# A minibinder against a Campylobacterales periplasmic protein

## The starting design

The target was a periplasmic protein from Campylobacterales, possibly a single domain of it.

Target sequence: MKHIFLHSLFLLTLLNANNLLNDFSKYPAQIYQGKHKISQDYKCANTECRDINGKLVDLKINFAGKYSIIPHSCGTGCRFYSLLDKQSGNDDYMILSRFNTTPDTNNKDSIDILLSQKDSNLLIAQYEYHNGTCKQEKFIFDGKKLKSITKVLESCNEQ

Starting binder, 83 residues: MVEILSVYYDEEKDLYYVFYIKTKDGKDSKKVLVIKRENHEVIEFLLKEEAIKKYGAGEPKHKKVEISPQLEGFIEMLAKMHN

Computed backbone of the complex, before any changes:
């Protein structure tokens, strides 16, 4: 009976992974093939890039065909996101700012994890709470702003 | 270099207007950062004149408020990175 139970759990895990991949594939984005431009605020050397605060950042395209979602540290318990457009080199600090973590936000007790794929306009915000609760919200990026396409889903296993 | 001058609260819109000076290459610019009070979501970066025109930002329409040193630090870093 252990062997049958383990096989069923493994199949359920595979089905969940396929559902996530299907979600991103529903909103395809064309991958930008041109020259990558990077804001001058980033310092890159020896395959490492650092932001203005000297923190390591990954500038690879990871969202909507031409964007890099970049987390920036601003101290203990402080993180903000930028959205770097690799076609223009513009670095935006507003579109993802709802997911920032600031030290004196008493109402926010979640860690926000942004799930994205290079070739998809879908952004999944995963809200992880100290009590073990996990929630998700899904957005479509239209090139200017994020449009919510779900309410806040009360578990991270819903599709 | 960024220097925060004053912060105003817009009770009607539930927004902070953060007035600051950004100095870059020896030139000062007077700017306003507009953020939501509740979650500090960034609404926009404006020149001072634009913020006054669009929101009436500042006195007498809005109340001057104090913010924590930690929020000041966040705003300074964000304003340093925005051109």
């Amino acid at each position: 009976m252990k062997h049958i139970f383990l096989h069923s759990l493994f199949l359920l895990t595979l089905l969940n992974a396929n559902n996530l991949l299907n979600d991103f594939s529903k909103y395809p984005a064309q991958i930008y093939q041109g020259k990558h431009k990077i804001s001058q605020d980033y310092k890159c050397a020896n395959t490492e890039c650092r932001d203005i605060n000297g923190k390591l950042v990954d500038l690879k395209i990871n969202f909507a065909g031409k964007y890099s979602i970049i987390p920036h540290s601003c101290g203990t318990g402080c993180r903000f996101y930028s959205l770097l457009d690799k076609q223009s080199g513009n670095d935006d600090y507003m579109i993802l700012s709802r997911f920032n973590t600031t030290p004196d936000t008493n109402n926010k007790d979640s860690i926000d994890i942004l799930l994205s794929q290079k070739d998809s306009n879908l952004l999944i915000a995963q809200y992880e709470y100290h009590n073990g609760t996990c929630k998700q919200e899904k957005f479509i990026f239209d090139g200017k702003k994020l449009k919510s396409i779900t309410k806040v889903l009360e578990s991270c296993n819903e599709q | 270099m960024v220097e925060i001058l004053s912060v105003y609260y817009d009770e009607e819109k539930d927004l902070y207007y953060v007035f600051y000076i950004k100095t870059k290459d020896g030139k000062d610019s007077k700017k306003v950062l507009v953020i939501k009070r509740e979650n500090h979501e960034v609404i926009e970066f404006l020149l001072k004149e634009e913020a006054i025109k669009k929101y009436g930002a500042g006195e007498p329409k809005h109340k001057k408020v104090e913010i924590s040193p930690q929020l000041e630090g966040f705003i300074e870093m964000l304003a340093k990175m925005h051109n």

The binder's helix 2 laid Phe74, Met77, Leu78 and Met81 across a largely hydrophobic target patch that included Ile52, Cys74, Cys78, Phe80 and Tyr93. Alongside it, a binder loop carrying His40, Glu41 and Val42 met the target's Met94, Ser97, Arg98 and Thr102. Phe45, on binder strand 4, also rested on Met94, while the binder's Ser68 hydrogen-bonded to target Asp104.

All structures and outcomes here came from computation, not from measurement. Each mutant was built on the running best and compared with it.

## Strand 4 and helix 2

The first mutant combined I43M, on strand 4, with L78V, on helix 2. Ile43 had grazed target Met94, and Leu78 had lain against target Phe80 and Tyr93. Predicted binding was essentially unchanged, and the starting design remained the running best. Met43 still only brushed Met94, while the shorter valine kept Phe80 and lost Tyr93, a contact that seemed dispensable in this setting.

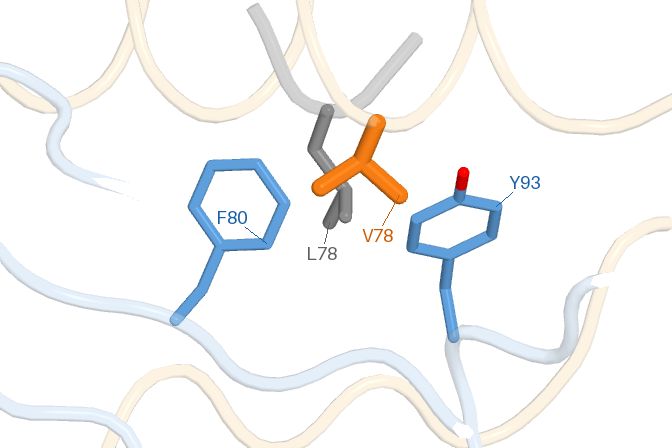
L78V beside target Phe80 and Tyr93, with the old side chain in gray, the new one in orange and target residues in blue. The close-ups each come from a single predicted structure, whose polar contacts are dashed; only those that persist from model to model count as bonds in the text.

A79G removed a helix 2 methyl group that had no lasting contact with the target. The replacement was predicted to stabilize the complex and was carried forward. Gly79 made no contact either, but the binder's Phe45 now reached target Tyr93. A small shift in packing may have been responsible, although the contacts offered no direct explanation.

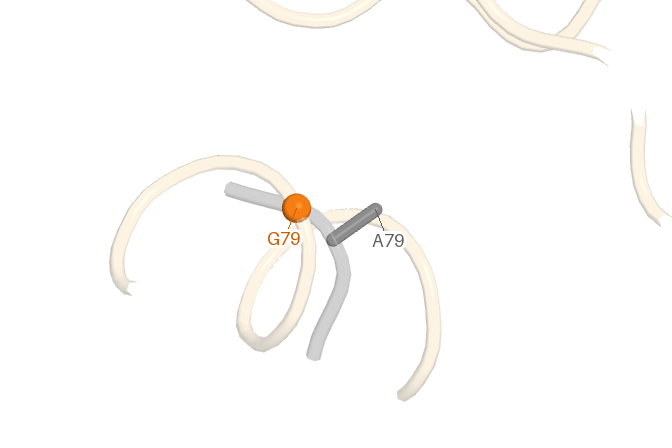
A79G, with no target residue near enough to be drawn.

Next came E44M with F74I. Glu44, on strand 4, had skimmed target Met94, whereas Phe74 had nestled among target Cys78, Phe80 and Thr102. The pair was predicted to weaken binding greatly. The binder adopted a different pose, with Met44 against the target's Phe80 and Tyr93 and Ile74 out of steady contact. Losing the ring may have loosened the helix, or the new methionine may have favored another arrangement.

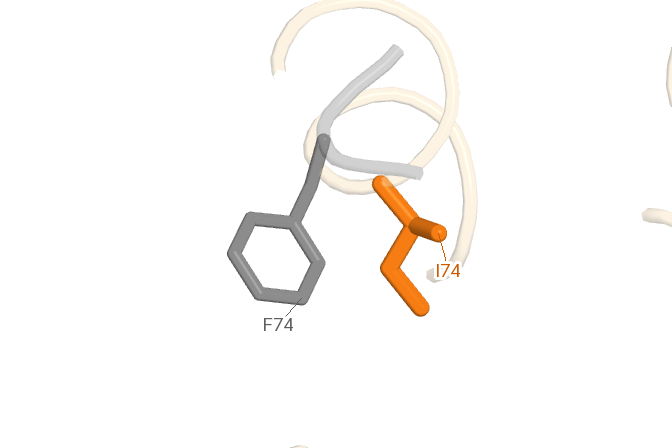
F74I, with the old binder laid onto the new pose and no target residue close enough to be drawn.

## The rim at strand 2

K24E reversed the charge of a strand 2 lysine that had lightly touched target Gln40. It was predicted to destabilize the complex. Glu24 had no steady partner on the target, but the loss of so faint a contact hardly explained the result.

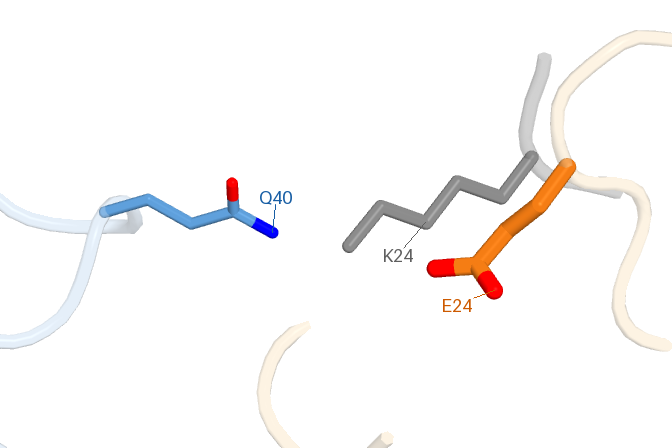
K24E near target Gln40.

## Helix 2 and the His40 loop

M77V and L78A shortened neighboring side chains on helix 2. Met77 had covered target Cys74 and Phe80, and Leu78 had met Phe80 and Tyr93. Together they were predicted to destabilize the complex severely, and the binder could no longer be placed reliably. Trimming both probably left too little nonpolar surface over the target's Phe80.

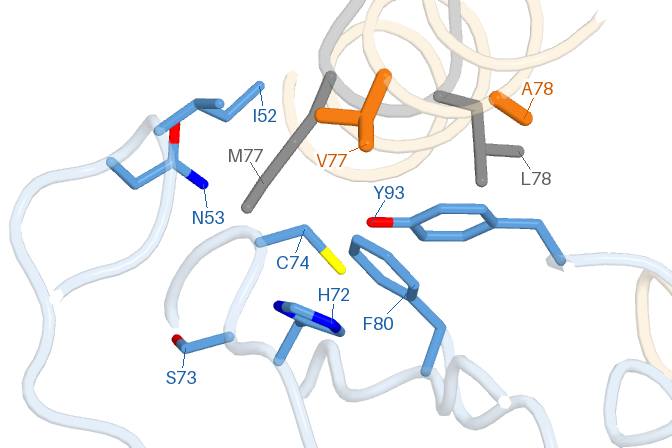
M77V and L78A with target Ile52, Asn53, Cys74, Phe80, Tyr93 and nearby residues.

In the loop, H40Q was paired with E41Q. His40 had hydrogen-bonded to target Thr102 and leaned on Thr102, Asp104 and Thr105, while Glu41 had lain along target Ser97 and Arg98. A large weakening of binding was predicted, with no dependable pose. Glutamine supplies neither histidine's flat ring nor a negative charge to complement arginine, and either loss could have mattered.

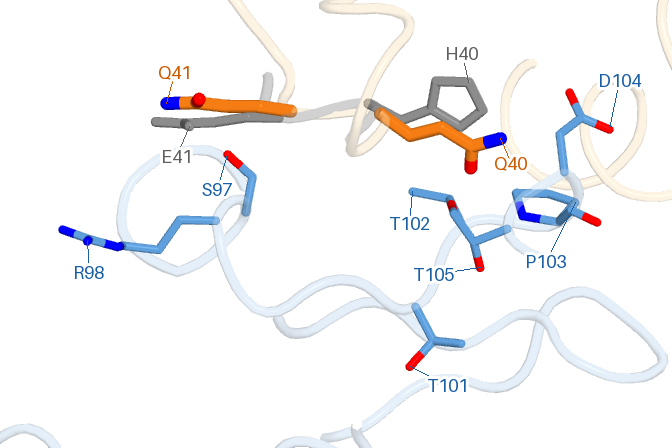
H40Q and E41Q with target Ser97, Arg98 and the stretch from Thr101 to Thr105.

Another mutant joined V42K to L78I. Val42 had sat against target Met94 and Ser97, forming a backbone hydrogen bond to the latter, and Leu78 had touched target Phe80 and Tyr93. This pair was predicted to weaken binding sharply, and the binder's position became uncertain. Since position 78 had earlier accepted valine, which branches as isoleucine does, the likelier cause was the long, charged lysine in a site that had held a compact hydrophobic group.

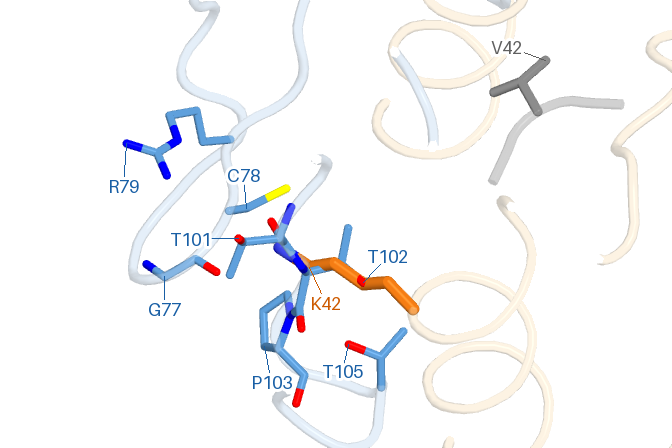
V42K, with the mutant laid onto the earlier design's pose near target Cys78, Arg79, Thr102 and Pro103.

## Along helix 2

Q70D and G73K altered the early part of the helix. Gln70 had rested on target Pro103, and Gly73 had made no steady contact. The mutant was predicted to strengthen binding greatly and became the running best. Asp70 stayed on Pro103, despite lying near the like charge of target Asp104, and Lys73 reached target Cys74. The binder's His40 gained a backbone hydrogen bond to target Asn100, its Phe74 met the same residue, and its Lys80 hydrogen-bonded to target Asn53. Lysine favors a helix more than glycine does, and aspartate suits a helix's beginning, so either replacement may have steadied this segment.

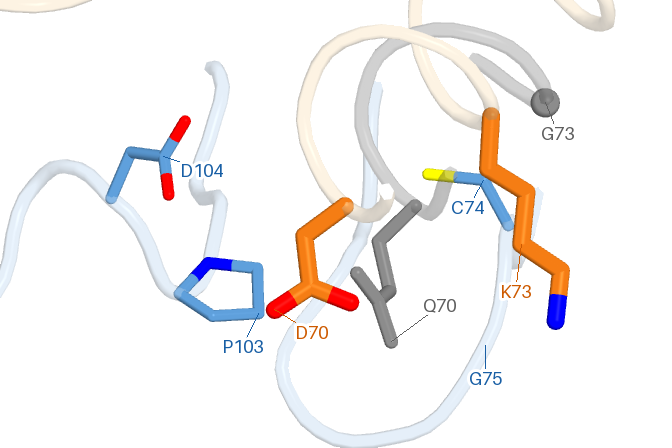
Q70D and G73K with target Cys74, Gly75, Pro103 and Asp104.

F74W enlarged one side chain while M81G removed another. Phe74 had contacted target Cys78, Phe80, Asn100 and Thr102, and Met81 had spanned target Ile52, His72, Phe80 and Tyr93. The complex was predicted to be strongly destabilized. Trp74 traded the target's Phe80 for its Cys74, and Gly81 only grazed the surface. The recently gained Lys73 contact and hydrogen bonds from His40 and Lys80 disappeared. An oversized ring, the gap left by glycine, or both may have unseated the helix.

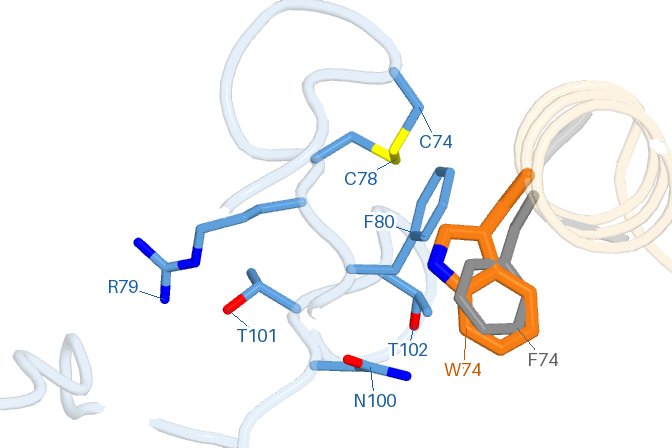
F74W with target Cys74, Cys78, Phe80, Asn100 and Thr102.

## Around the central patch

H40L came with K73E. His40 had hydrogen-bonded to target Asn100 and Thr102 and also touched Asp104 and Thr105, while Lys73 had lain on target Cys74. These replacements were predicted to weaken binding substantially. Leu40 kept the backbone bond to Asn100 but lost the Thr102 hydrogen bond and the Asp104 contact, and Glu73 still reached Cys74. The missing polar ring was a plausible cause, though the charge reversal could also have contributed.

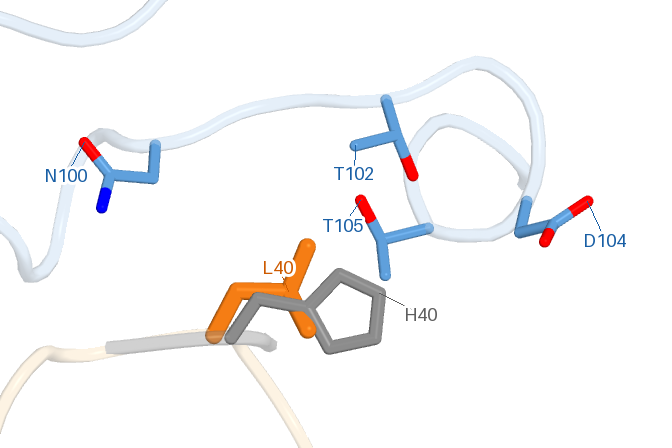
H40L with target Asn100, Thr102, Asp104 and Thr105.

F45Y added a hydroxyl to the strand 4 ring that had bridged target Tyr93 and Met94. On its own, it was predicted to destabilize the complex greatly. Tyr45 held only Met94, and the binder's Lys73 came off target Cys74. The hydroxyl found no hydrogen-bond partner on the target and probably fitted poorly in this nonpolar spot.

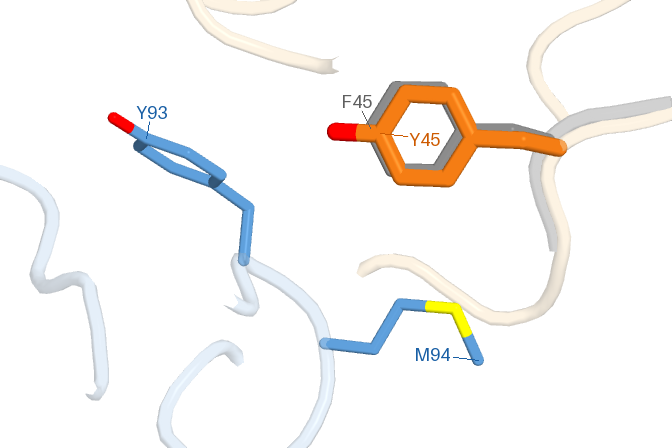
F45Y beside target Tyr93 and Met94.

L78V was then combined with H82E, just past helix 2. Both old residues had touched target Tyr93, and Leu78 had also met Phe80. The prediction was for much weaker binding. Val78 retained only Phe80, Glu82 lost steady contact, and the binder's Phe45 also left Tyr93, amid smaller shifts elsewhere. Valine's earlier tolerance pointed toward H82E, but the background had changed, and the cost may have come from uncovering Tyr93 on several sides at once.

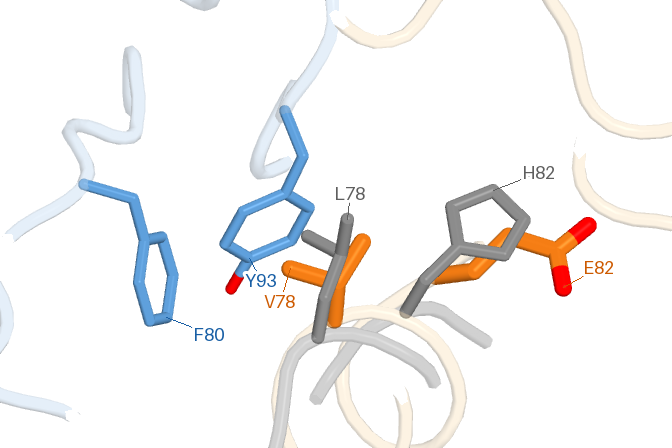
L78V and H82E with target Phe80 and Tyr93.

E41L and V42I made the loop more hydrophobic. Glu41 had lain against target Ser97 and Arg98, and Val42 against Met94 and Ser97. The mutant was predicted to destabilize the complex heavily. The loop shifted, bringing Leu41 to the target's Asn100, Thr101, Thr102 and Thr105, and Ile42 to Arg98, without the backbone bond to Ser97. New contacts, including a salt bridge from binder Arg37 to target Asp104, apparently could not make up for the original fit.

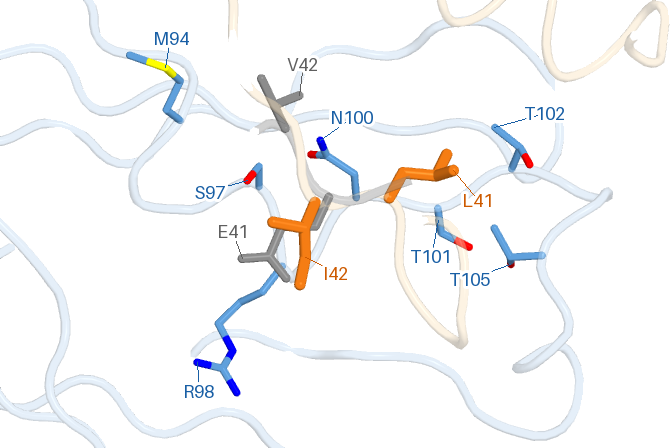
E41L and V42I with target Met94, Ser97, Arg98, Asn100, Thr102 and nearby residues.

## Helix 2 and its neighbors

F45Y was also tried with K80N. Phe45 had contacted target Tyr93 and Met94, while Lys80 had rested on target Ile52 and hydrogen-bonded to Asn53. The combination was predicted to weaken binding. Tyr45 again missed Tyr93, and Asn80 kept the hydrogen bond but not Ile52. The binder's His82 lost Tyr93 too, and its Asn83 lost a hydrogen bond to target Asp41. The tyrosine probably contributed, although the contacts did not explain why the penalty was milder than with F45Y alone.

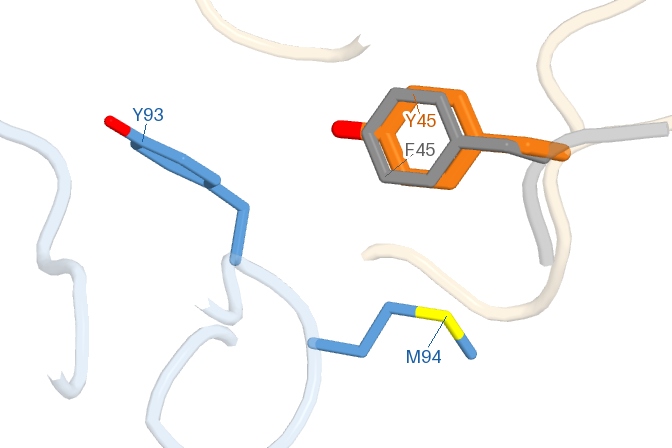
F45Y, in the mutant also carrying K80N, beside target Tyr93 and Met94.

F74Y and M81S placed hydroxyl groups on helix 2. Phe74 had sat among target Cys78, Phe80, Asn100 and Thr102, and Met81 had covered target Ile52, His72, Phe80 and Tyr93. The pair was predicted to strengthen binding and was kept. Tyr74 preserved the ring's contacts and added a hydrogen bond to Asn100. Ser81 stayed against Phe80 and Tyr93 and hydrogen-bonded to target Asn53, as did the backbone of binder Met77. The binder's His40 and Lys80 gave up their bonds to these asparagines. Both replacements plausibly helped by satisfying polar groups at the patch's edge, but neither was tested alone.

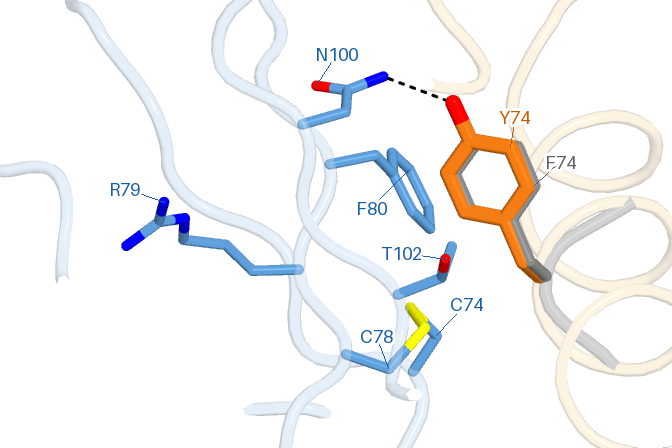
F74Y with target Cys74, Cys78, Phe80, Asn100 and Thr102.

## The resulting design

The best design overall carried Q70D, G73K, F74Y, A79G and M81S. Its interface was modelled with confidence, and it was predicted to bind far more strongly than the starting design.

Final binder: MVEILSVYYDEEKDLYYVFYIKTKDGKDSKKVLVIKRENHEVIEFLLKEEAIKKYGAGEPKHKKVEISPDLEKYIEMLGKSHN

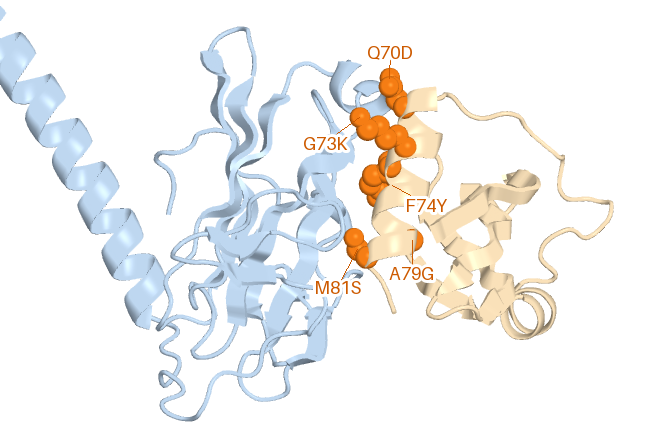
The whole final complex, with the target in pale blue, the binder in pale orange and side chains that differ from the start as orange spheres.

## What this target wants

The predictions favored a helix covering the target's Cys74, Cys78, Phe80 and Tyr93, with hydrogen bonds to the flanking Asn53 and Asn100. On the binder, that meant phenylalanine or tyrosine at 74, sizable nonpolar side chains at 77 and 78, and serine at 81 when paired with Tyr74. Asp70 with Lys73 was also favored, as was Gly79, for less clear reasons.

Beside the helix, the predictions preferred the binder's His40 against target Thr102, Glu41 near target Arg98, and a compact Val42 at target Ser97. Phe45 and His82 helped cover the target's Tyr93.

The clearest single replacements to avoid were F45Y and, less severely, K24E. Evidence from pairs also argued against changing the loop at 40 to 42, shrinking 77 and 78 together, placing isoleucine or tryptophan at 74, or introducing glycine at 81 or glutamate at 82.